The target is a type III secretion system chaperone from a Parachlamydiaceae bacterium.

Target sequence: MLEKLIENLIPDMELGNTKLASEVPGTYAIPLDDGLTVLISEIPNGISLKCSVAPYPKVHEEIFSTQAMLGNLFGQGTRGATLGLSNDGNTLTLTQIIDYNIDYKEFKELLEDFINAVDFWRDEALNHK

Starting minibinder sequence: SRAERIARILAKAPASLKGLVFNALMEVYIYFNDEQYAPELERFLDALGSAKDDDEIIRVVEEILVALEELGVDDGSFDLDELLREARRLRRR

Co-folded model of the target and the binder:
Amino acid sequence: MLEKLIENLIPDMELGNTKLASEVPGTYAIPLDDGLTVLISEIPNGISLKCSVAPYPKVHEEIFSTQAMLGNLFGQGTRGATLGLSNDGNTLTLTQIIDYNIDYKEFKELLEDFINAVDFWRDEALNHK
Amino acid sequence: SRAERIARILAKAPASLKGLVFNALMEVYIYFNDEQYAPELERFLDALGSAKDDDEIIRVVEEILVALEELGVDDGSFDLDELLREARRLRRR
Repeated sequence: MLEKLIENLIPDMELGNTKLASEVPGTYAIPLDDGLTVLISEIPNGISLKCSVAPYPKVHEEIFSTQAMLGNLFGQGTRGATLGLSNDGNTLTLTQIIDYNIDYKEFKELLEDFINAVDFWRDEALNHK
Repeated sequence: SRAERIARILAKAPASLKGLVFNALMEVYIYFNDEQYAPELERFLDALGSAKDDDEIIRVVEEILVALEELGVDDGSFDLDELLREARRLRRR
């Protein structure tokens, strides 16, 4: 399922010479223009999108965490991505789980929305004072 | 407010556990936000706020993740099985 979606994605995103398959079976790495990478993985319940977005802000952390909680709650209602934190506590992550059958057209639209969310949260984190 | 209380707990979490605590509490905020779960949420936040060491924090987080599974949050916003495995990995002696 994911392999076919990735095959169709290659021409649409002009990724023909890019090495997308990772060393982990079922995981693909999609480069973004700003140097970030979206990891797309098969999981038992469907497809996972994940991106390391920005360093976790250490100044006024409580204010940022409150914004993250509100954004995550809103995202749950709009089937959006969820902001999380890497295991080492230093990097903000964005995660989207696709737990339903999805065709390519819908997958591409969802991926574009995910990339827009990456850009949004990166800006929020980097502009956080 | 609940968000502010959770944010204070996150800010004080040990660096080695911050990722685990952050992700678990984000799931709690999403799924225990209803007034009917307020006593359960308060008990979890009380336990985290009073935890004396890393082992106690990890134990409370594992209890939270189990409670989420019992509510039927199998397809949560994160992979709950992955979070549970990480909690258990960190608790190992």

All structures and binding outcomes here are computed predictions, not measurements.

## Design 1: N23W

Binder N23, in helix 2, hydrogen-bonds to the backbone of target L85. Is the N23W variant predicted to bind worse than the starting design, our initial reference?

Result: Yes, far worse. W23 keeps the hydrogen bond and lies against target T82 and G84, but binder K18 and F22 lose their packing against target L85 and Y56, respectively. The bulky ring probably disturbs the seating of helix 2.

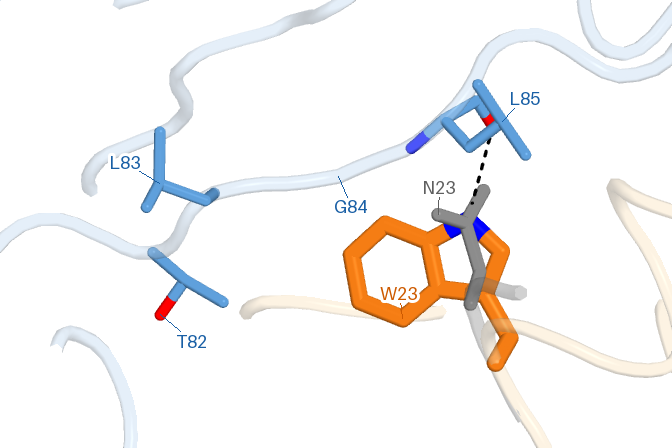
N23W beside target T82, L83, G84 and L85, with the old side chain gray, the new one orange and target residues blue. Throughout, dashed lines are the polar contacts of just the one model drawn; a bond that most other predictions lack is treated as absent in the text.

## Design 2: E4Q, R8F

In helix 1, binder E4 grazes target T66, and binder R8 grazes target E62. With E4Q and R8F, is the binder expected to become less sticky?

Result: Yes, less sticky in the prediction. Both new residues remain marginal, while binder A3 loses target M69 and binder F78 loses target L83. Removing a positive charge near target E62 may contribute.

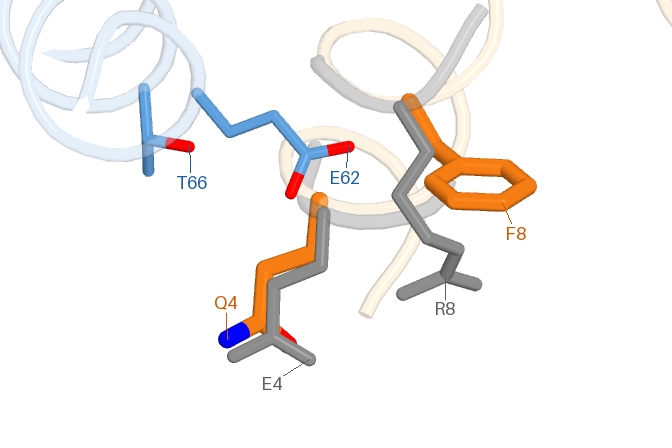
R8F and E4Q near target E62 and T66.

## Design 3: E4D

E4D shortens the acidic binder side chain that brushes target T66. Is it worth making?

Result: Not for binding; little change is expected. D4 brushes the same residue, suggesting that length matters little here.

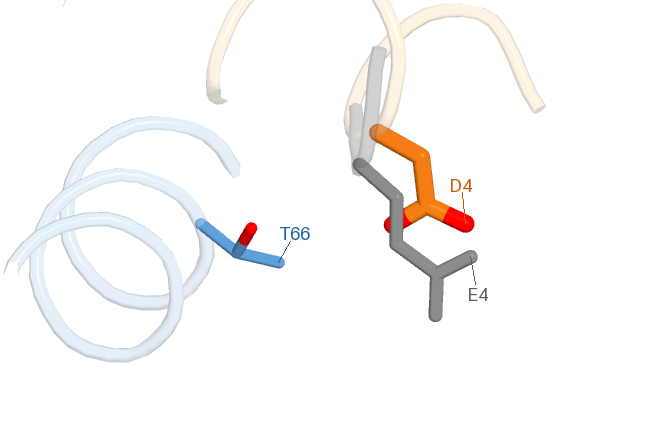
E4D beside target T66.

## Design 4: L10I, D75N

Binder L10, in helix 1, skims target E61 and S65, while binder loop residue D75 sits near the similarly charged target D99. Do L10I and D75N make predicted binding tighter or looser?

Result: Tighter, and this design becomes the reference. N75 rests against target I97, and I10 makes only light contact. Relief of charge repulsion is a likely reason, though neither substitution is tested alone.

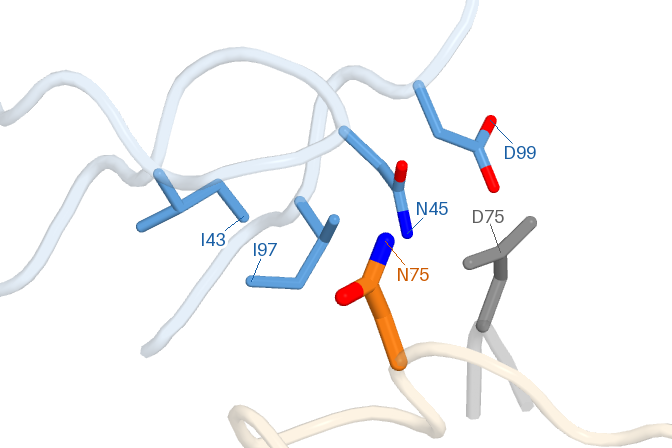
D75N among target I43, N45, I97 and D99.

## Design 5: Y29F, A38S, F78P, E86I

Binder Y29, in helix 2, contacts target M69 and L73, and binder loop residue F78 covers target T82, L83, G84 and T95. Binder E86, in helix 5, meets target N87; A38, in binder helix 3, has no steady partner. How does binding shift, if at all, with Y29F, A38S, F78P and E86I?

Result: It is predicted to shift downward. F29 adds target L70, but P78 trades the old strand contacts for target I97, which binder N75 loses, and I86 hardly reaches target N87. Poorer coverage of the strands may be responsible.

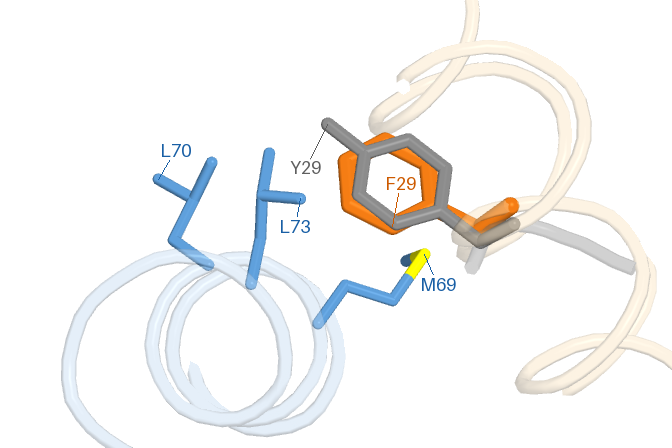
Y29F beside target M69, L70 and L73.

## Design 6: A3G, A11L

In helix 1, binder A3 rests on target M69 and binder A11 on target E62. Is the variant with A3G and A11L going to bind worse?

Result: Yes, it is predicted to bind much worse. G3 makes scant contact, L11 meets target E61, and binder K18 loses its salt bridge to that residue, although binder R8 gains one to target E62. Leucine may crowd out K18, and glycine may loosen the helix.

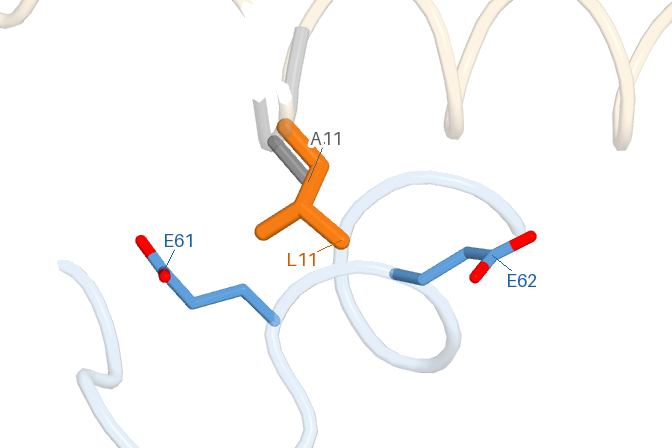
A11L near target E61 and E62.

## Design 7: Y29F

Binder Y29 lies against target M69 and L73. With Y29F alone, does the binder become less sticky?

Result: No, it is computed to be about equally sticky, and the reference stays. F29 keeps both contacts, so the hydroxyl appears dispensable.

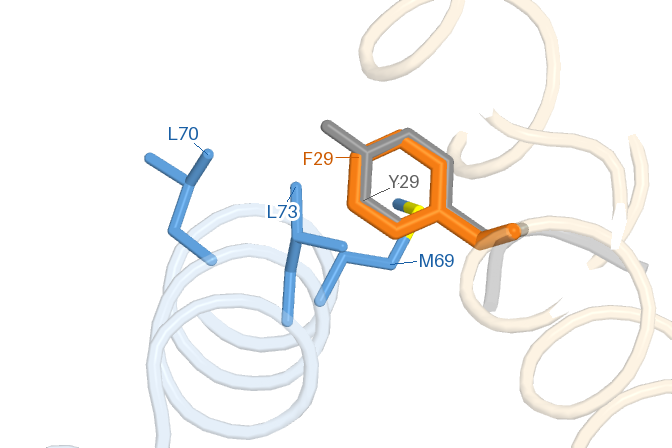
Y29F with target M69, L70 and L73.

## Design 8: G19L, Y29W, I30S, F78M

In binder helix 2, G19 skirts target L85, S86, N87 and G89, Y29 contacts target M69 and L73, and I30 contacts target N72 and Q76. Binder F78 covers the target's strands. Are G19L, Y29W, I30S and F78M worth making?

Result: Probably not; binding is predicted to fall sharply. The binder cannot be placed reliably, so contacts offer no explanation. Crowding at binder position 19 or 29 is one possibility.

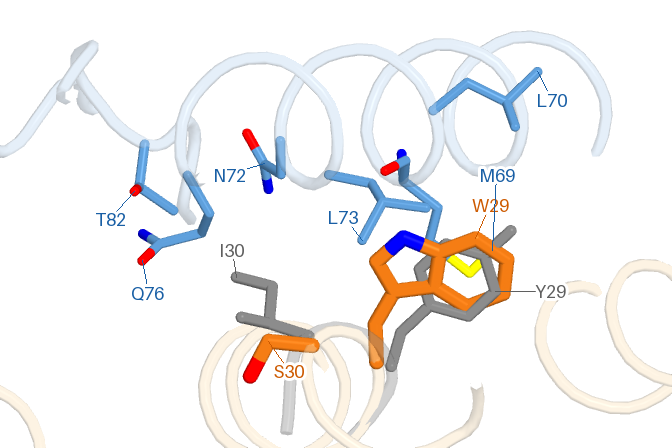
Y29W and I30S, laid onto the reference's pose, near target M69, L70, N72, L73, Q76 and T82.

## Design 9: A7G

Binder A7, in helix 1, sits against target E62. Does the A7G variant bind more tightly or more loosely than the reference?

Result: More loosely, by prediction. G7 only skims target E62, S65 and T66. Binder R8 gains a salt bridge to target E62, but binder F22 and I30 lose target Y56 and N72, respectively. In this setting, removing the methyl group seems to shift the binder at helix 2's expense.

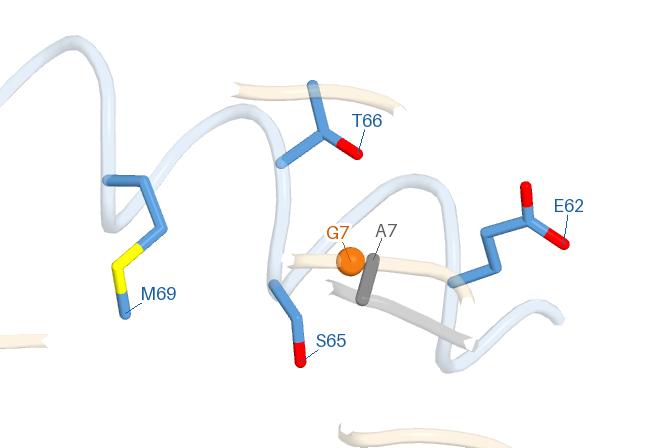
A7G near target E62, S65, T66 and M69.

## Design 10: A7G, Y29F, S77P, A87V

Binder loop residue S77 hydrogen-bonds to target Q76 and touches target T82. Binder A7 meets target E62, binder Y29 meets target M69 and L73, and binder A87, in helix 5, has no steady contact. Which way, if any, do A7G, Y29F, S77P and A87V move binding?

Result: Predicted binding moves downward. P77 contacts target T82 and T95 without the hydrogen bond, and binder I30 loses target N72 and Q76. Several contact changes echo design 9, so A7G may contribute.

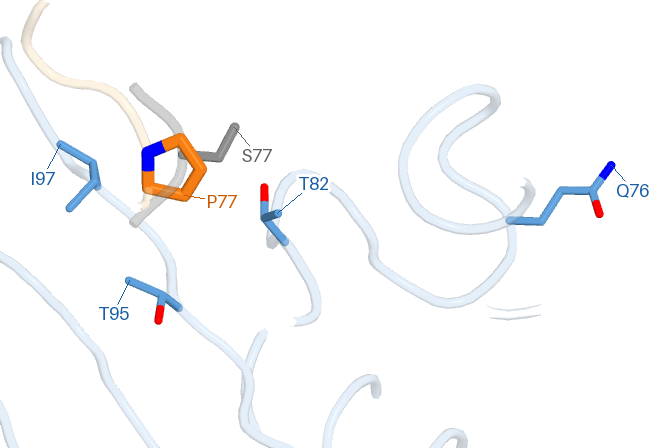
S77P among target Q76, T82, T95 and I97.

## Design 11: M26A

Binder M26, in helix 2, presses against target A68 and M69. Will the M26A variant bind worse?

Result: No, it is predicted to bind better and becomes the reference. A26 keeps target M69. Binder A3 moves to target L70, and binder E4 and A7 settle against target T66 and S65, although packing against target Q76 and L83 lapses. The smaller side chain probably lets the helices seat more comfortably.

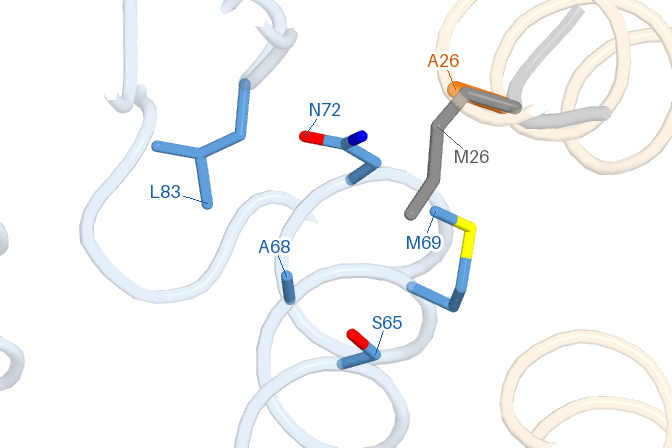
M26A facing target S65, A68, M69, N72 and L83.

## Design 12: I6T, E86Q

Binder I6, in helix 1, contacts target M69, and binder E86 contacts target N87. Do I6T and E86Q leave the binder less sticky?

Result: Yes, less sticky as modelled. T6 still meets target M69, Q86 scarcely reaches target N87, and binder A11 loses target E62. Small, polar threonine may be a poorer partner for methionine, though its effect is not isolated.

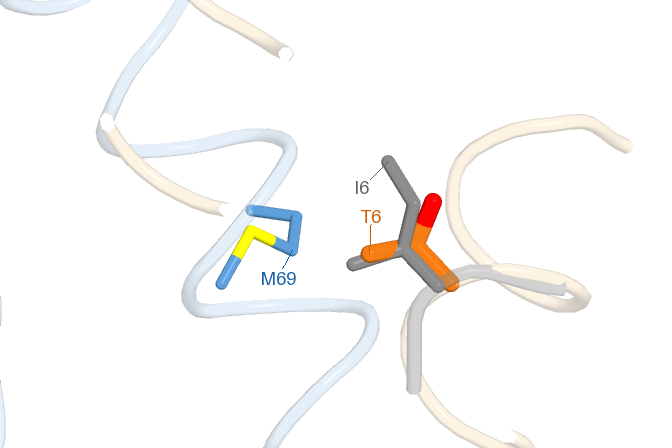
I6T beside target M69.

## Design 13: E4L, A11V, F22V, I30V

Binder F22, in helix 2, nestles among target Y56, M69, G84 and L85. Binder E4, A11 and I30 touch target T66, E62 and N72, respectively. Is combining E4L, A11V, F22V and I30V worthwhile?

Result: Probably not; weaker binding is predicted. L4 switches to target E62, V11 adds target E61 and V30 keeps its partner, but V22 loses target Y56 and M69. The missing ring plausibly outweighs contacts gained elsewhere.

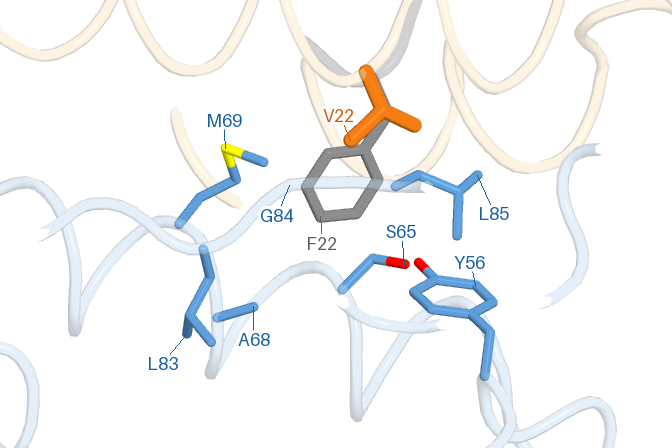
F22V among target Y56, S65, A68, M69, L83, G84 and L85.

## Design 14: A7G

With M26A in place, binder A7 contacts target E62, S65 and T66. Does A7G now tighten or loosen binding?

Result: Neither; predicted binding is about the same, and the reference keeps alanine. The G7 backbone hydrogen-bonds to target S65, which may offset the lost packing. That bond is absent in design 9, suggesting that a substitution's cost depends on its surroundings.

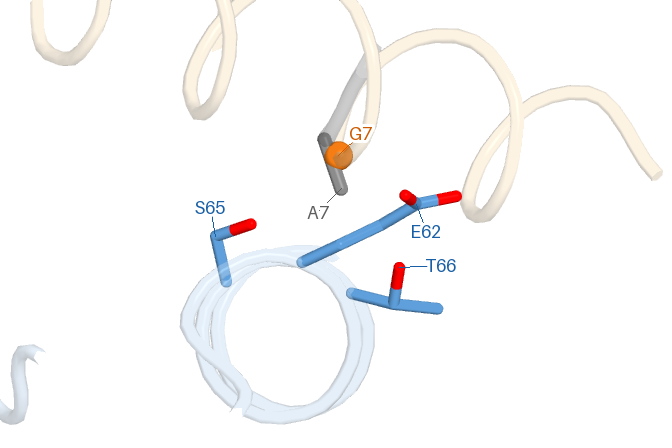
A7G beside target E62, S65 and T66.

## Design 15: A3V, R8H, F22L, N23S

Binder A3 and R8 touch target L70 and E62, respectively. Binder F22 fills the site beside target Y56, and binder N23 hydrogen-bonds to the backbone of target L85. How does binding respond to A3V, R8H, F22L and N23S?

Result: It drops steeply in the prediction. No trustworthy placement emerges, so the cause is uncertain. Changing F22 and N23 together may weaken the hold on the target's strand.

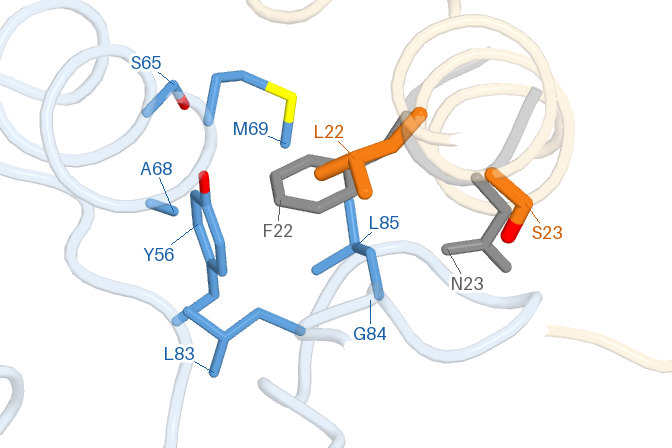
F22L and N23S near target Y56, S65, A68, M69, L83, G84 and L85.

## Design 16: I30R, E86Y

Binder I30 leans on target N72, and binder E86 on target N87. Is the variant with I30R and E86Y expected to bind worse?

Result: Yes, worse. R30 exchanges its packing for a hydrogen bond to target T82, Y86 keeps target N87, and binder F78 loses target T95. The long, charged arginine may disturb the binder's loop.

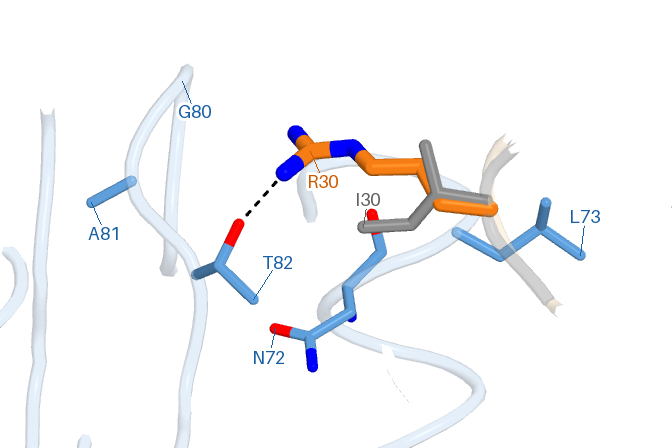
I30R among target N72, L73, G80, A81 and T82.

## Design 17: K12R, Y29F, L71A, F78L

Binder Y29 contacts target M69 and L73, and binder F78 contacts target T82, G84 and T95. Binder K12 and L71, in helices 1 and 4, have no steady target partners. With K12R, Y29F, L71A and F78L, does the binder become less sticky?

Result: No, it is predicted to be stickier, and all four substitutions enter the reference. F29 keeps its contacts, L78 retains target T82 and G84, and R12 and A71 remain unengaged. These contacts do not explain the gain.

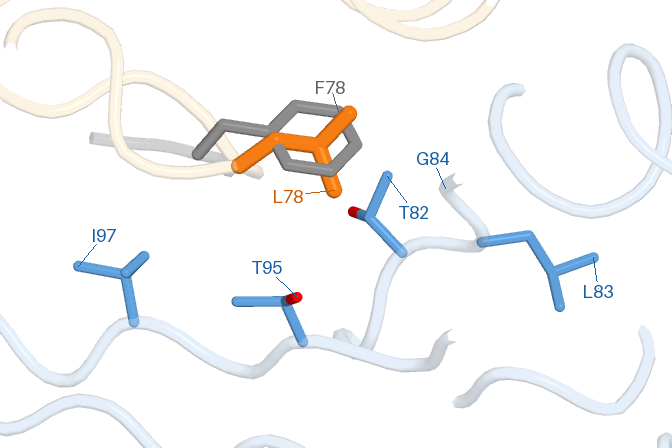
F78L beside target T82, L83, G84, T95 and I97.

## Design 18: A26F

Binder A26 touches target M69. Is A26F worth making?

Result: Probably not; a large fall in binding is predicted. F26 adds target A68 and L83, but binder F22, N75 and L78 lose target M69, I97 and G84, respectively. Bulk here probably props the surfaces apart, consistent with alanine also outperforming methionine.

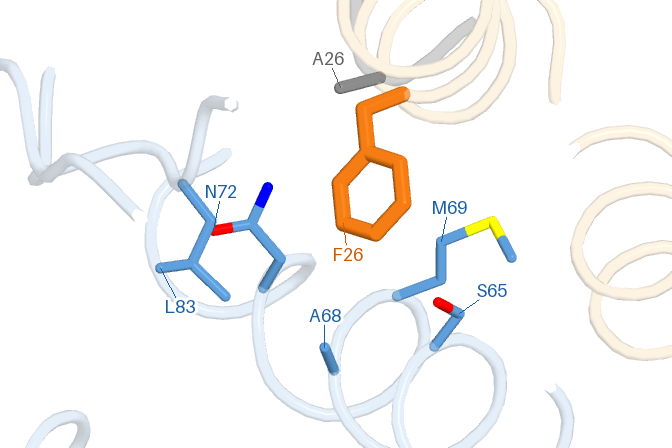
A26F facing target S65, A68, M69, N72 and L83.

## What the target wants

Design 17 is the best overall and is predicted to bind far better than the start, with a confidently modelled interface. It carries L10I, K12R, M26A, Y29F, L71A, D75N and F78L.

Final sequence: SRAERIARIIARAPASLKGLVFNALAEVFIYFNDEQYAPELERFLDALGSAKDDDEIIRVVEEILVALEEAGVDNGSLDLDELLREARRLRRR

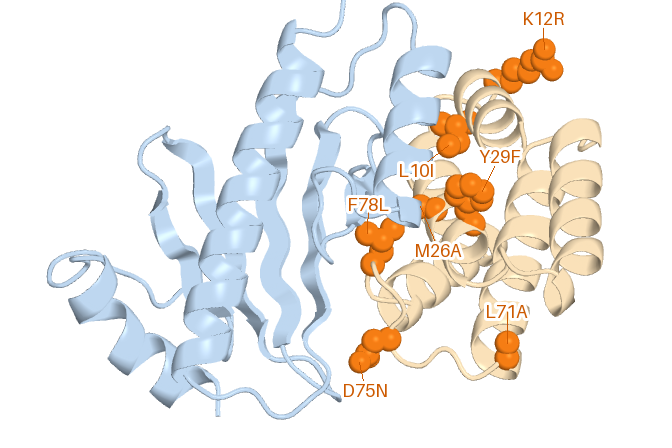
The final complex, with the target pale blue, the binder pale orange and side chains that differ from the start as orange spheres.

In binder helix 2, the predictions most clearly favor a small side chain at position 26, against target M69. They also support keeping K18 for its salt bridge to target E61, aromatic F22 by target Y56, and compact N23 on the backbone of target L85. Binder position 29 takes phenylalanine or tyrosine, and isoleucine at 30 suits target N72.

In binder helix 1, they favor alanines at 3, 7 and 11 and hydrophobic I6. In the binder's loop, they favor a neutral residue at 75, near target D99, and a hydrophobic one such as leucine at 78, over target T82 and G84. Many of these preferences rest on combined substitutions and remain tentative.

Above all, the predictions favor avoiding bulky rings at binder positions 23 and 26, where added local contacts come with losses elsewhere. Glycine in helix 1 is neutral at best.